Designing a minibinder against Replication factor A protein 3

This site on Replication factor A protein 3 from Ditylum brightwellii mixes aromatic and aliphatic side chains with charges of both signs. A binder has to cover the greasy parts without stranding polar groups away from water or a partner.

Target sequence: MSQQQEDGEYPRLNSKMIQTDHSHIGSIISVIGSVVSNDGSVVTLRCADGGNARIAVDPSFDTQAGSVVEIVGLLESDRSVQHFVTREIGSDFDMEVYNSMLVDVHHNPKFAEYF

Starting binder, 69 residues: SEERRRKIRANIKRLERKLEKLDRDFDEVKEELREEGGDPSEEEHLNKVQEVFRKLFRQRIAHLRKLLQ

Modelled complex:
């Protein structure tokens, strides 16, 4: 995919939002989580809320299990995410605090641009 | 290419400005919380949130800087 998608900011979703949000189907989203497994075509990502997301990848995807990453990709109608970009985050990332922002705090207008 | 490098430099500057704005935005919200007599645990939570976003912006900036090397 293009460098424009590498550079963009996209709506941030956790696993519950991926499974239930109708408004982002067909849109590019961002999801942060730890890589659980990769079977060569599907990566299972453990998201910040503790649920799983399915990331459709091509064989060149090489992020190892246990890595905390941000995935930018297309939310499909089957609730999988078609991979475009991986951004490395690091293992010391506070998932619980991040998820609290997705759920509770993002309604403050001052913080809207960060989500 | 030269155009790609220009875009990367522009993106770094954009992210640096967002980092500065983030700090200002959080300072304003914390001051409002103090004026309203807010619970110290709420400010502590905001500090943790701020640090999460700082890490995300800093990681992006570091990555982009490596591409220019």
């Amino acid at each position: 995919m293009s460098q424009q998608q590498e550079d963009g900011e996209y709506p941030r979703l956790n696993s519950k939002m991926i499974q239930t949000d109708h408004s982002h189907i067909g849109s590019i989203i961002s999801v942060i989580g730890s890589v659980v497994s990769n079977d060569g075509s599907v990566v299972t990502l453990r998201c910040a809320d503790g649920g799983n997301a399915r990331i459709a990848v091509d064989p060149s995807f090489d992020t190892q299990a246990g890595s905390v990453v941000e995935i930018v990709g297309l939310l499909e109608s089957d609730r999988s995410v078609q991979h475009f970009v991986t951004r490395e985050i690091g293992s010391d990332f506070d998932m619980e605090v991040y998820n609290s922002m997705l759920v509770d705090v993002h309604h403050n207008p001052k913080f809207a641009e960060y989500f | 290419s030269e155009e790609r490098r220009r875009k990367i430099r522009a993106n770094i500057k954009r992210l640096e400005r967002k980092l500065e704005k983030l700090d200002r935005d959080f300072d304003e919200v914390k001051e409002e919380l103090r004026e309203e007599g807010g619970d110290p645990s709420e400010e502590e939570h905001l500090n943790k949130v701020q640090e999460v976003f700082r890490k995300l912006f800093r990681q992006r900036i570091a990555h982009l800087r490596k591409l220019l090397q």

The binder meets the target with two helices. Helix 1 runs past target K110, F111, E113 and Y114, while helix 2 crosses target F93, V97, Y98 and M101 and continues toward R87. All structures and binding effects here are computed rather than measured, so they may be mistaken. Each trial mutates the best binder so far, the incumbent, and is compared with it.

1. The V49M change is predicted to help binding greatly. On binder helix 2, valine touches target V97 and M101. The longer, flexible methionine keeps M101 and trades V97 for F111, which binder F53 now also reaches. Binder K21 gains a hydrogen bond to target Y114. Better nonpolar filling between the two target helices probably explains the gain. This becomes the incumbent.

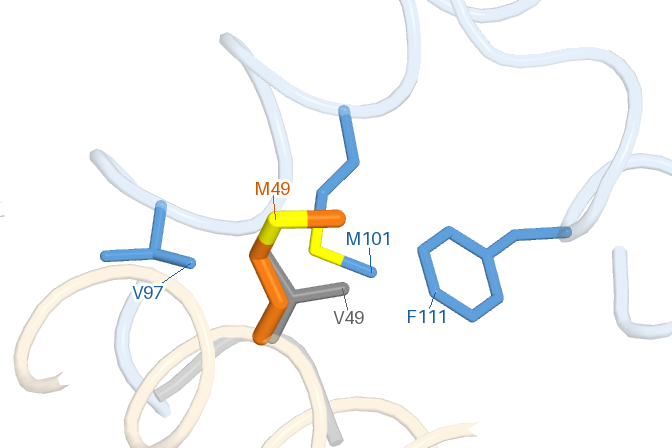
V49M beside target V97, M101 and F111, with the old side chain gray, the new one orange and target residues blue. Only one of the repeated predictions is pictured each time, with dashes for its possible hydrogen bonds; the discussion ignores those that don't recur across predictions.

2. For N11R, V29Q and H63N together, predicted binding to the target is far lower. Binder position 11 only grazes target D7 either way. Q29 keeps target F111 but loses K110, and N63 gives up histidine's contact with target R87. Binder M49 and F53 also lose F111. A polar amide may suit that ring poorly, but no single mutation can be blamed.

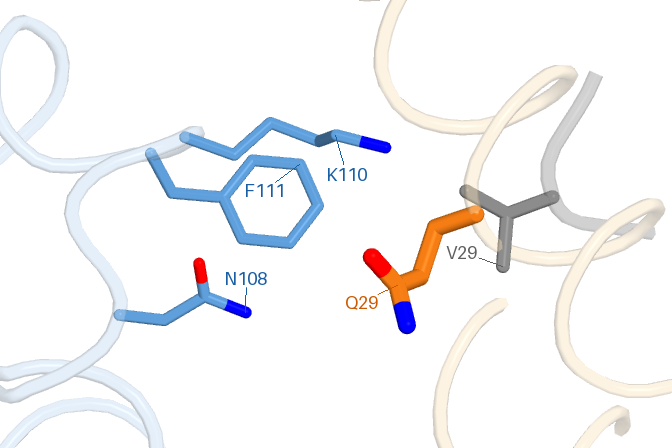
V29Q with target N108, K110 and F111.

3. F57L, Q59A and H63W — predicted call: better. On binder helix 2, L57 retreats from target Y114 and A59 retains only a faint touch on I89 and its neighbors. W63 covers target V85 as well as R87. A broad indole suits valine and the flat face of arginine, though the credit belongs to the set. All three mutations join V49M in the incumbent.

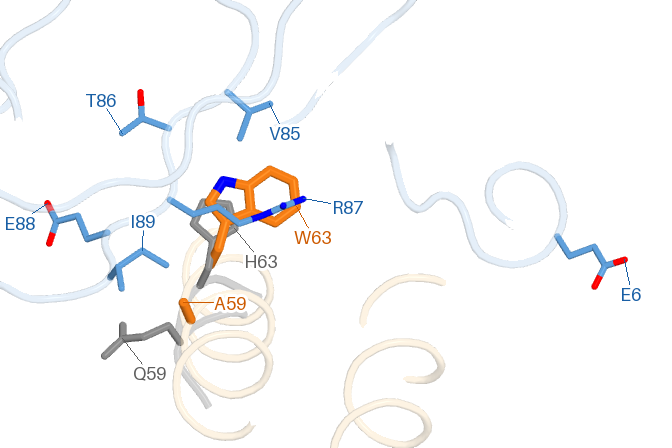
H63W and Q59A with target E6, V85, T86, R87, E88 and I89.

4. The A59D change is expected to hurt binding. Like alanine, aspartate only brushes target E88 and I89, but it brings a negative charge toward that glutamate and is a poorer helix former. Either could contribute. Binder M49 and F53 lose target F111, and binder K21 loses its hydrogen bond to Y114.

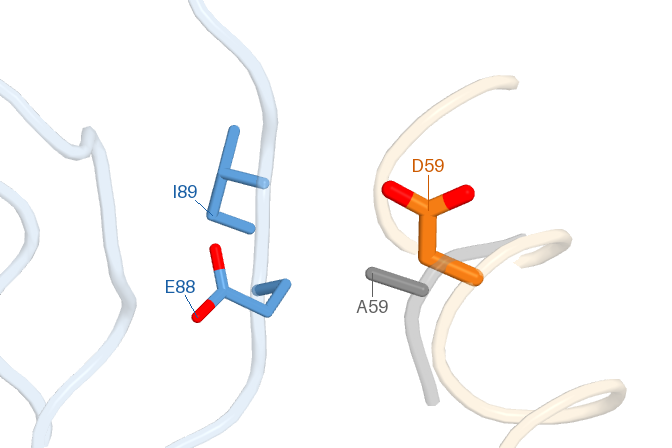
A59D with target E88 and I89.

5. For W63Y, modelled binding is steady. Tyrosine lies against target V85 and R87 just as tryptophan does, suggesting that either aromatic ring serves here. The incumbent keeps W63.

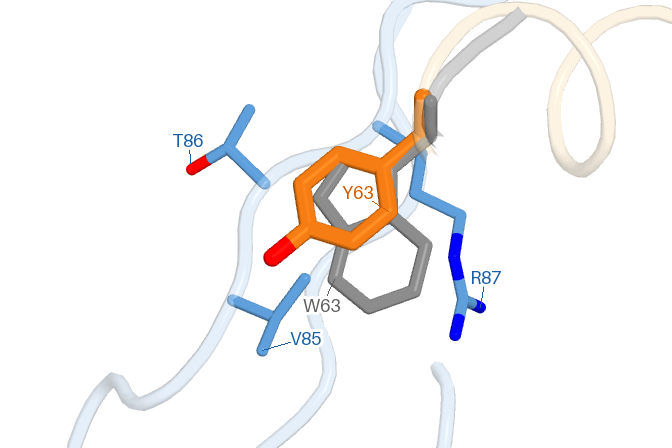
W63Y with target V85, T86 and R87.

6. K7E, N11E and L57I — computed call: no difference. Binder positions 7 and 11, on helix 1, go from no lasting contact to skimming the target's N-terminal S2, Q3 and Q5. I57 is as marginal against target Y114 as leucine. The added negative charges find no salt-bridge partner, and the set is not kept.

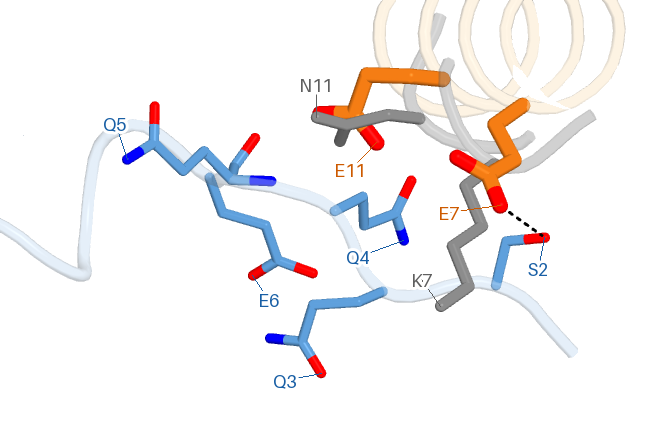
N11E and K7E with target S2, Q3, Q4, Q5 and E6.

7. The combined E16Q, R58N and W63Y change is predicted to be neutral for binding. Binder positions 16 and 58 have no persistent target contact before or after, so their charges seem dispensable. Y63 again preserves the contacts with target V85 and R87.

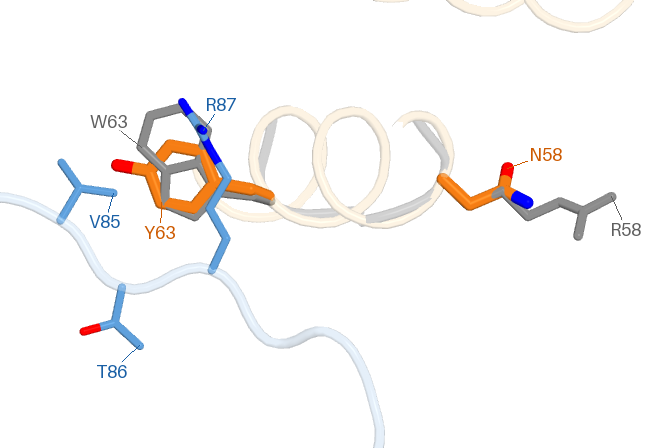
W63Y and R58N with target V85, T86 and R87.

8. For V52F, A59Q and R60Q, expected binding is far lower. The model cannot place this binder reliably, so its new contacts are unknown. In the incumbent, V52 nestles among target F93, V97, Y98 and M101, A59 is peripheral, and R60 forms a salt bridge with target E9. Phenylalanine may overfill the pocket and glutamine cannot replace that charge, but these causes are not separated.

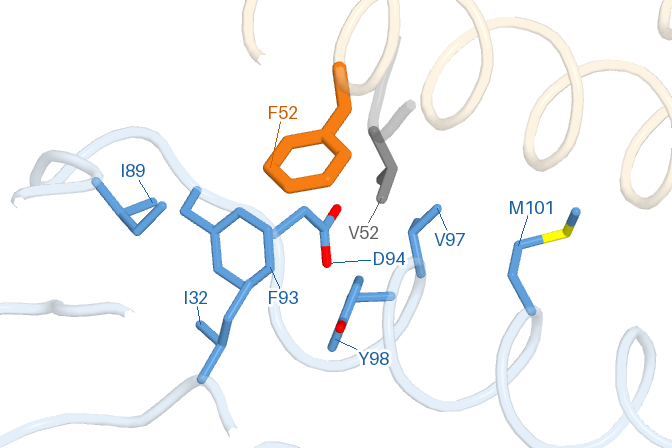
V52F with target I32, I89, F93, D94, V97, Y98 and M101.

9. L57I — modelled call: no difference. Both isomers only graze target Y114, so moving the side chain's branch point apparently matters little at this edge of the interface.

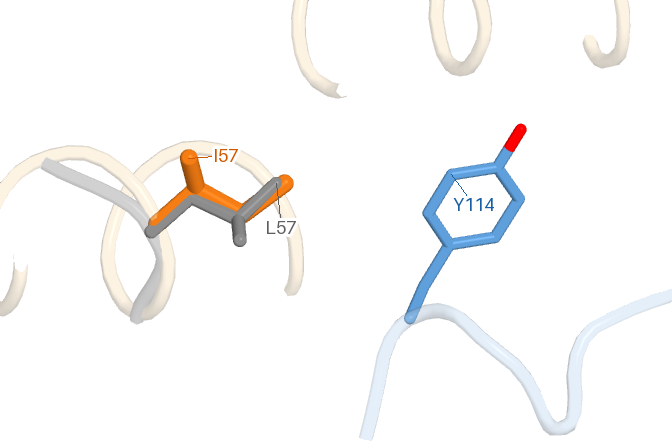
L57I with target Y114.

10. The D25I change is computed to hurt binding. On binder helix 1, aspartate hydrogen-bonds to target Y114 despite sitting near the like-charged E113. Isoleucine removes that repulsion and touches target K110, F111 and Y114, but its side chain cannot hydrogen-bond. Binder K21 also loses its bond to Y114. These polar links seem worth more than the added nonpolar contact.

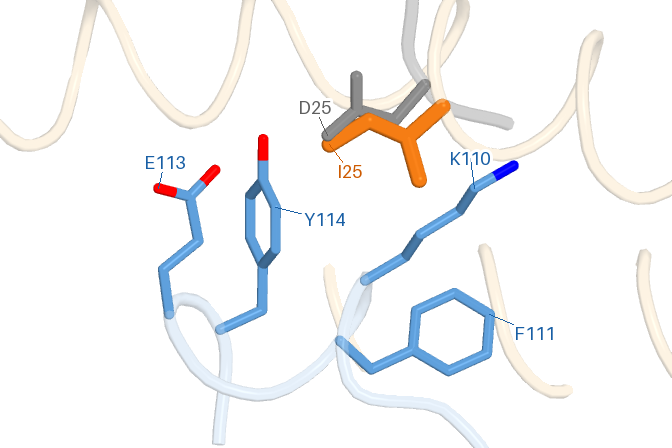
D25I with target K110, F111, E113 and Y114.

11. For K55F, predicted binding is lower. The binder's lysine does two jobs: it rests against target F93, and it holds D92 through a salt bridge and a backbone hydrogen bond. Phenylalanine touches both residues but makes neither polar interaction, which likely accounts for the drop. The bond from binder K21 to target Y114 disappears too.

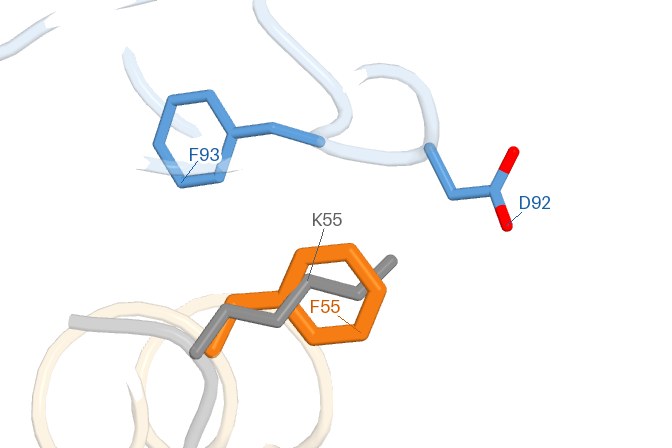
K55F with target D92 and F93.

12. L57M — expected call: no difference. Methionine settles against target Y114, which leucine only skims. The closer contact brings no clear benefit, so the incumbent keeps L57.

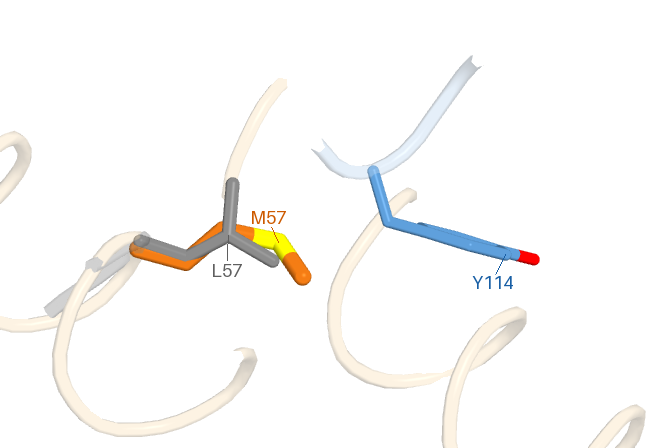
L57M with target Y114.

13. The combined L56A, L57K and R60A change is predicted to hurt binding badly. Binder A56 loses leucine's contacts with target F93 and Y98, and A60 loses the salt bridge to E9 and most contact with R87. Binder K57 picks up E9 and the Y114 backbone, but sits near the positive target R12. Its new bonds apparently cannot offset the two truncations, whose separate costs are unknown.

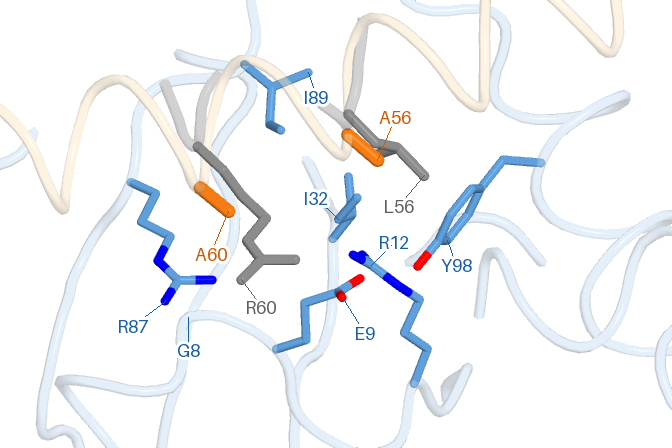
R60A and L56A with target G8, E9, R12, I32, R87, I89 and Y98.

14. For F53W, computed binding is lower. The binder's phenylalanine fits among target M101, F111, Y114 and F115. Tryptophan exchanges F111 for R12, and binder K21 loses its hydrogen bond to Y114. The larger ring probably sits less well in this aromatic cluster.

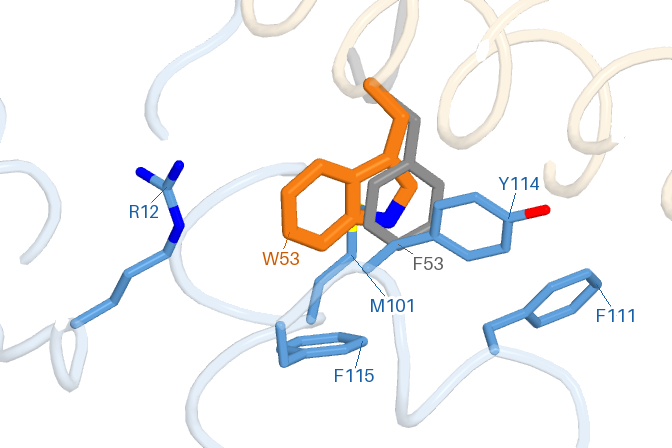
F53W with target R12, M101, F111, Y114 and F115.

15. L22A, K48R and L57Y — predicted call: no difference. Binder A22 still touches target Y114 but loses a backbone hydrogen bond to it. R48 keeps target V97 and adds salt bridges to D94 and E96, while Y57 leans on Y114 and bonds to its backbone. Gains and losses may cancel, or each may be small. The incumbent stands.

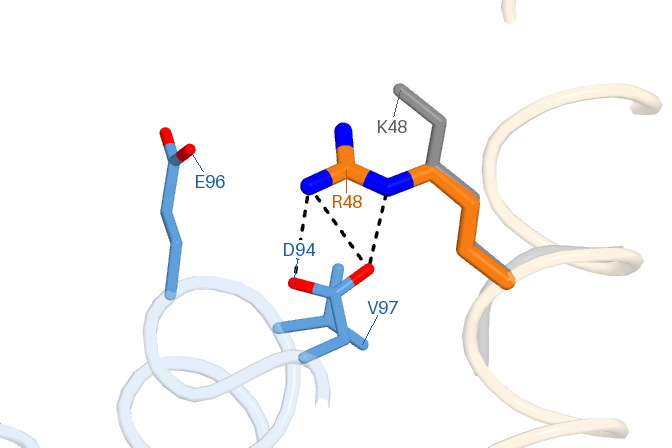
K48R with target D94, E96 and V97.

16. The R14W change is neutral for modelled binding. On binder helix 1, arginine only brushes target D7, and tryptophan only brushes E9. Neither side chain engages firmly, which may be why such different chemistry is tolerated.

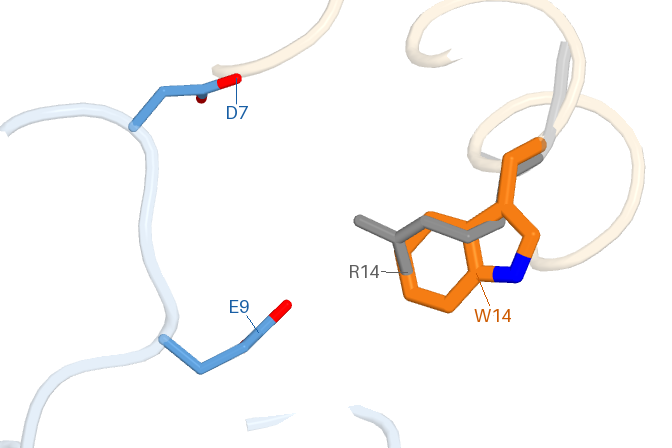
R14W with target D7 and E9.

17. For V52G, predicted binding is far lower. Binder valine contacts target F93, V97, Y98 and M101, whereas glycine keeps just a trace of F93. Removing the side chain probably leaves a hydrophobic cavity, and glycine may also loosen helix 2. As a lone mutation, this shows how much the model depends on position 52.

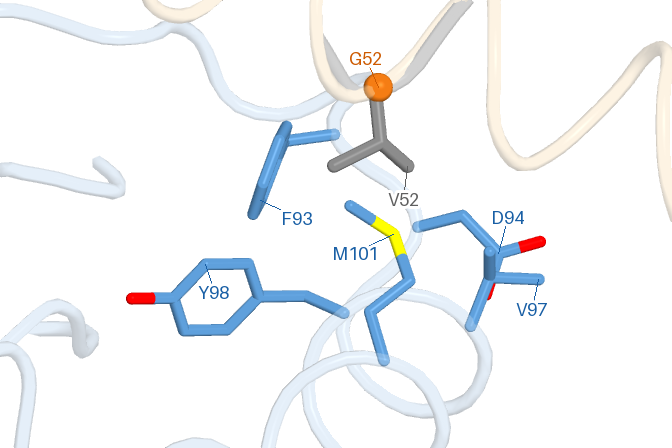
V52G with target F93, D94, V97, Y98 and M101.

18. L22F — computed call: worse. Phenylalanine still meets target Y114, but the backbone hydrogen bond is gone. Alanine also lacks that bond in trial 15, so bulk may be the better explanation. Consistent with a shifted fit, binder M49 loses target F111, F53 loses M101, and K18 loses its bond to the E113 backbone.

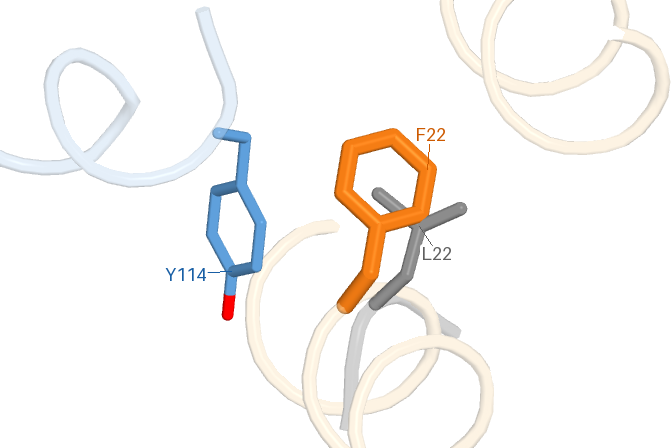
L22F with target Y114.

19. The combined K18L, L22Y and L57M change is expected to hurt binding severely. Binder K18 links to target D7, the E113 backbone and Y114, and leucine holds none of them. Y22 moves from target Y114 to F111, M57 has no lasting contact, and binder K21 loses its bonds to E113 and Y114. Helix 1 seems to lose its polar anchoring, though neither K18L nor L22Y is tested alone.

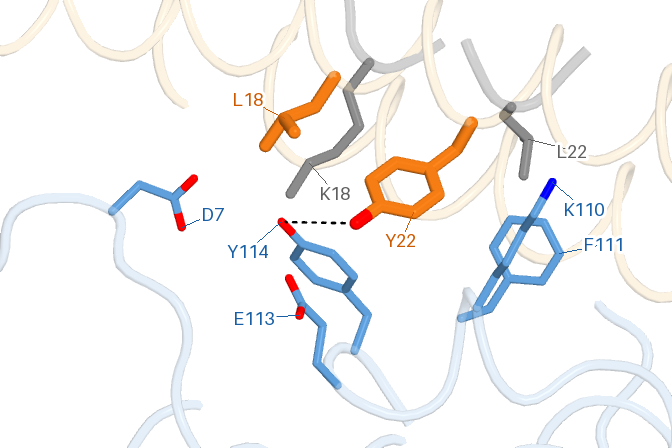
L22Y and K18L with target D7, K110, F111, E113 and Y114.

The best design overall is the incumbent from trial 3, carrying V49M, F57L, Q59A and H63W. It is predicted to bind far better than the start, and its interface is modelled with confidence.

Final sequence: SEERRRKIRANIKRLERKLEKLDRDFDEVKEELREEGGDPSEEEHLNKMQEVFRKLLRARIAWLRKLLQ

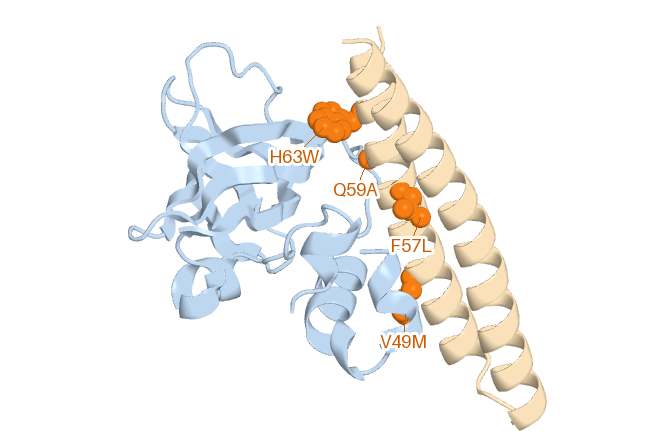
The final complex, with the target pale blue, the binder pale orange and side chains that differ from the start as orange spheres.

The predictions favor a closely fitted hydrophobic center on binder helix 2. That means methionine at 49 to reach target M101 and F111, valine at 52 and leucine at 56 against F93 and Y98, and phenylalanine at 53 among F111, Y114 and F115. At binder 63, tryptophan or tyrosine suits target V85 and R87.

Around that center, they favor polar partners: binder K55 for target D92, and D25 and K21 for Y114. Binder K18 and R60 also look worth keeping, although they and L56 are only changed in combinations. Binder 57 accepts leucine, isoleucine or methionine, and positions 7, 11, 14, 16 and 58 appear permissive.

The things to avoid, on these predictions, are emptying binder position 52, putting bigger rings at 22 or 53, placing aspartate at 59, and trading the polar side chains at 25 or 55 for greasy ones.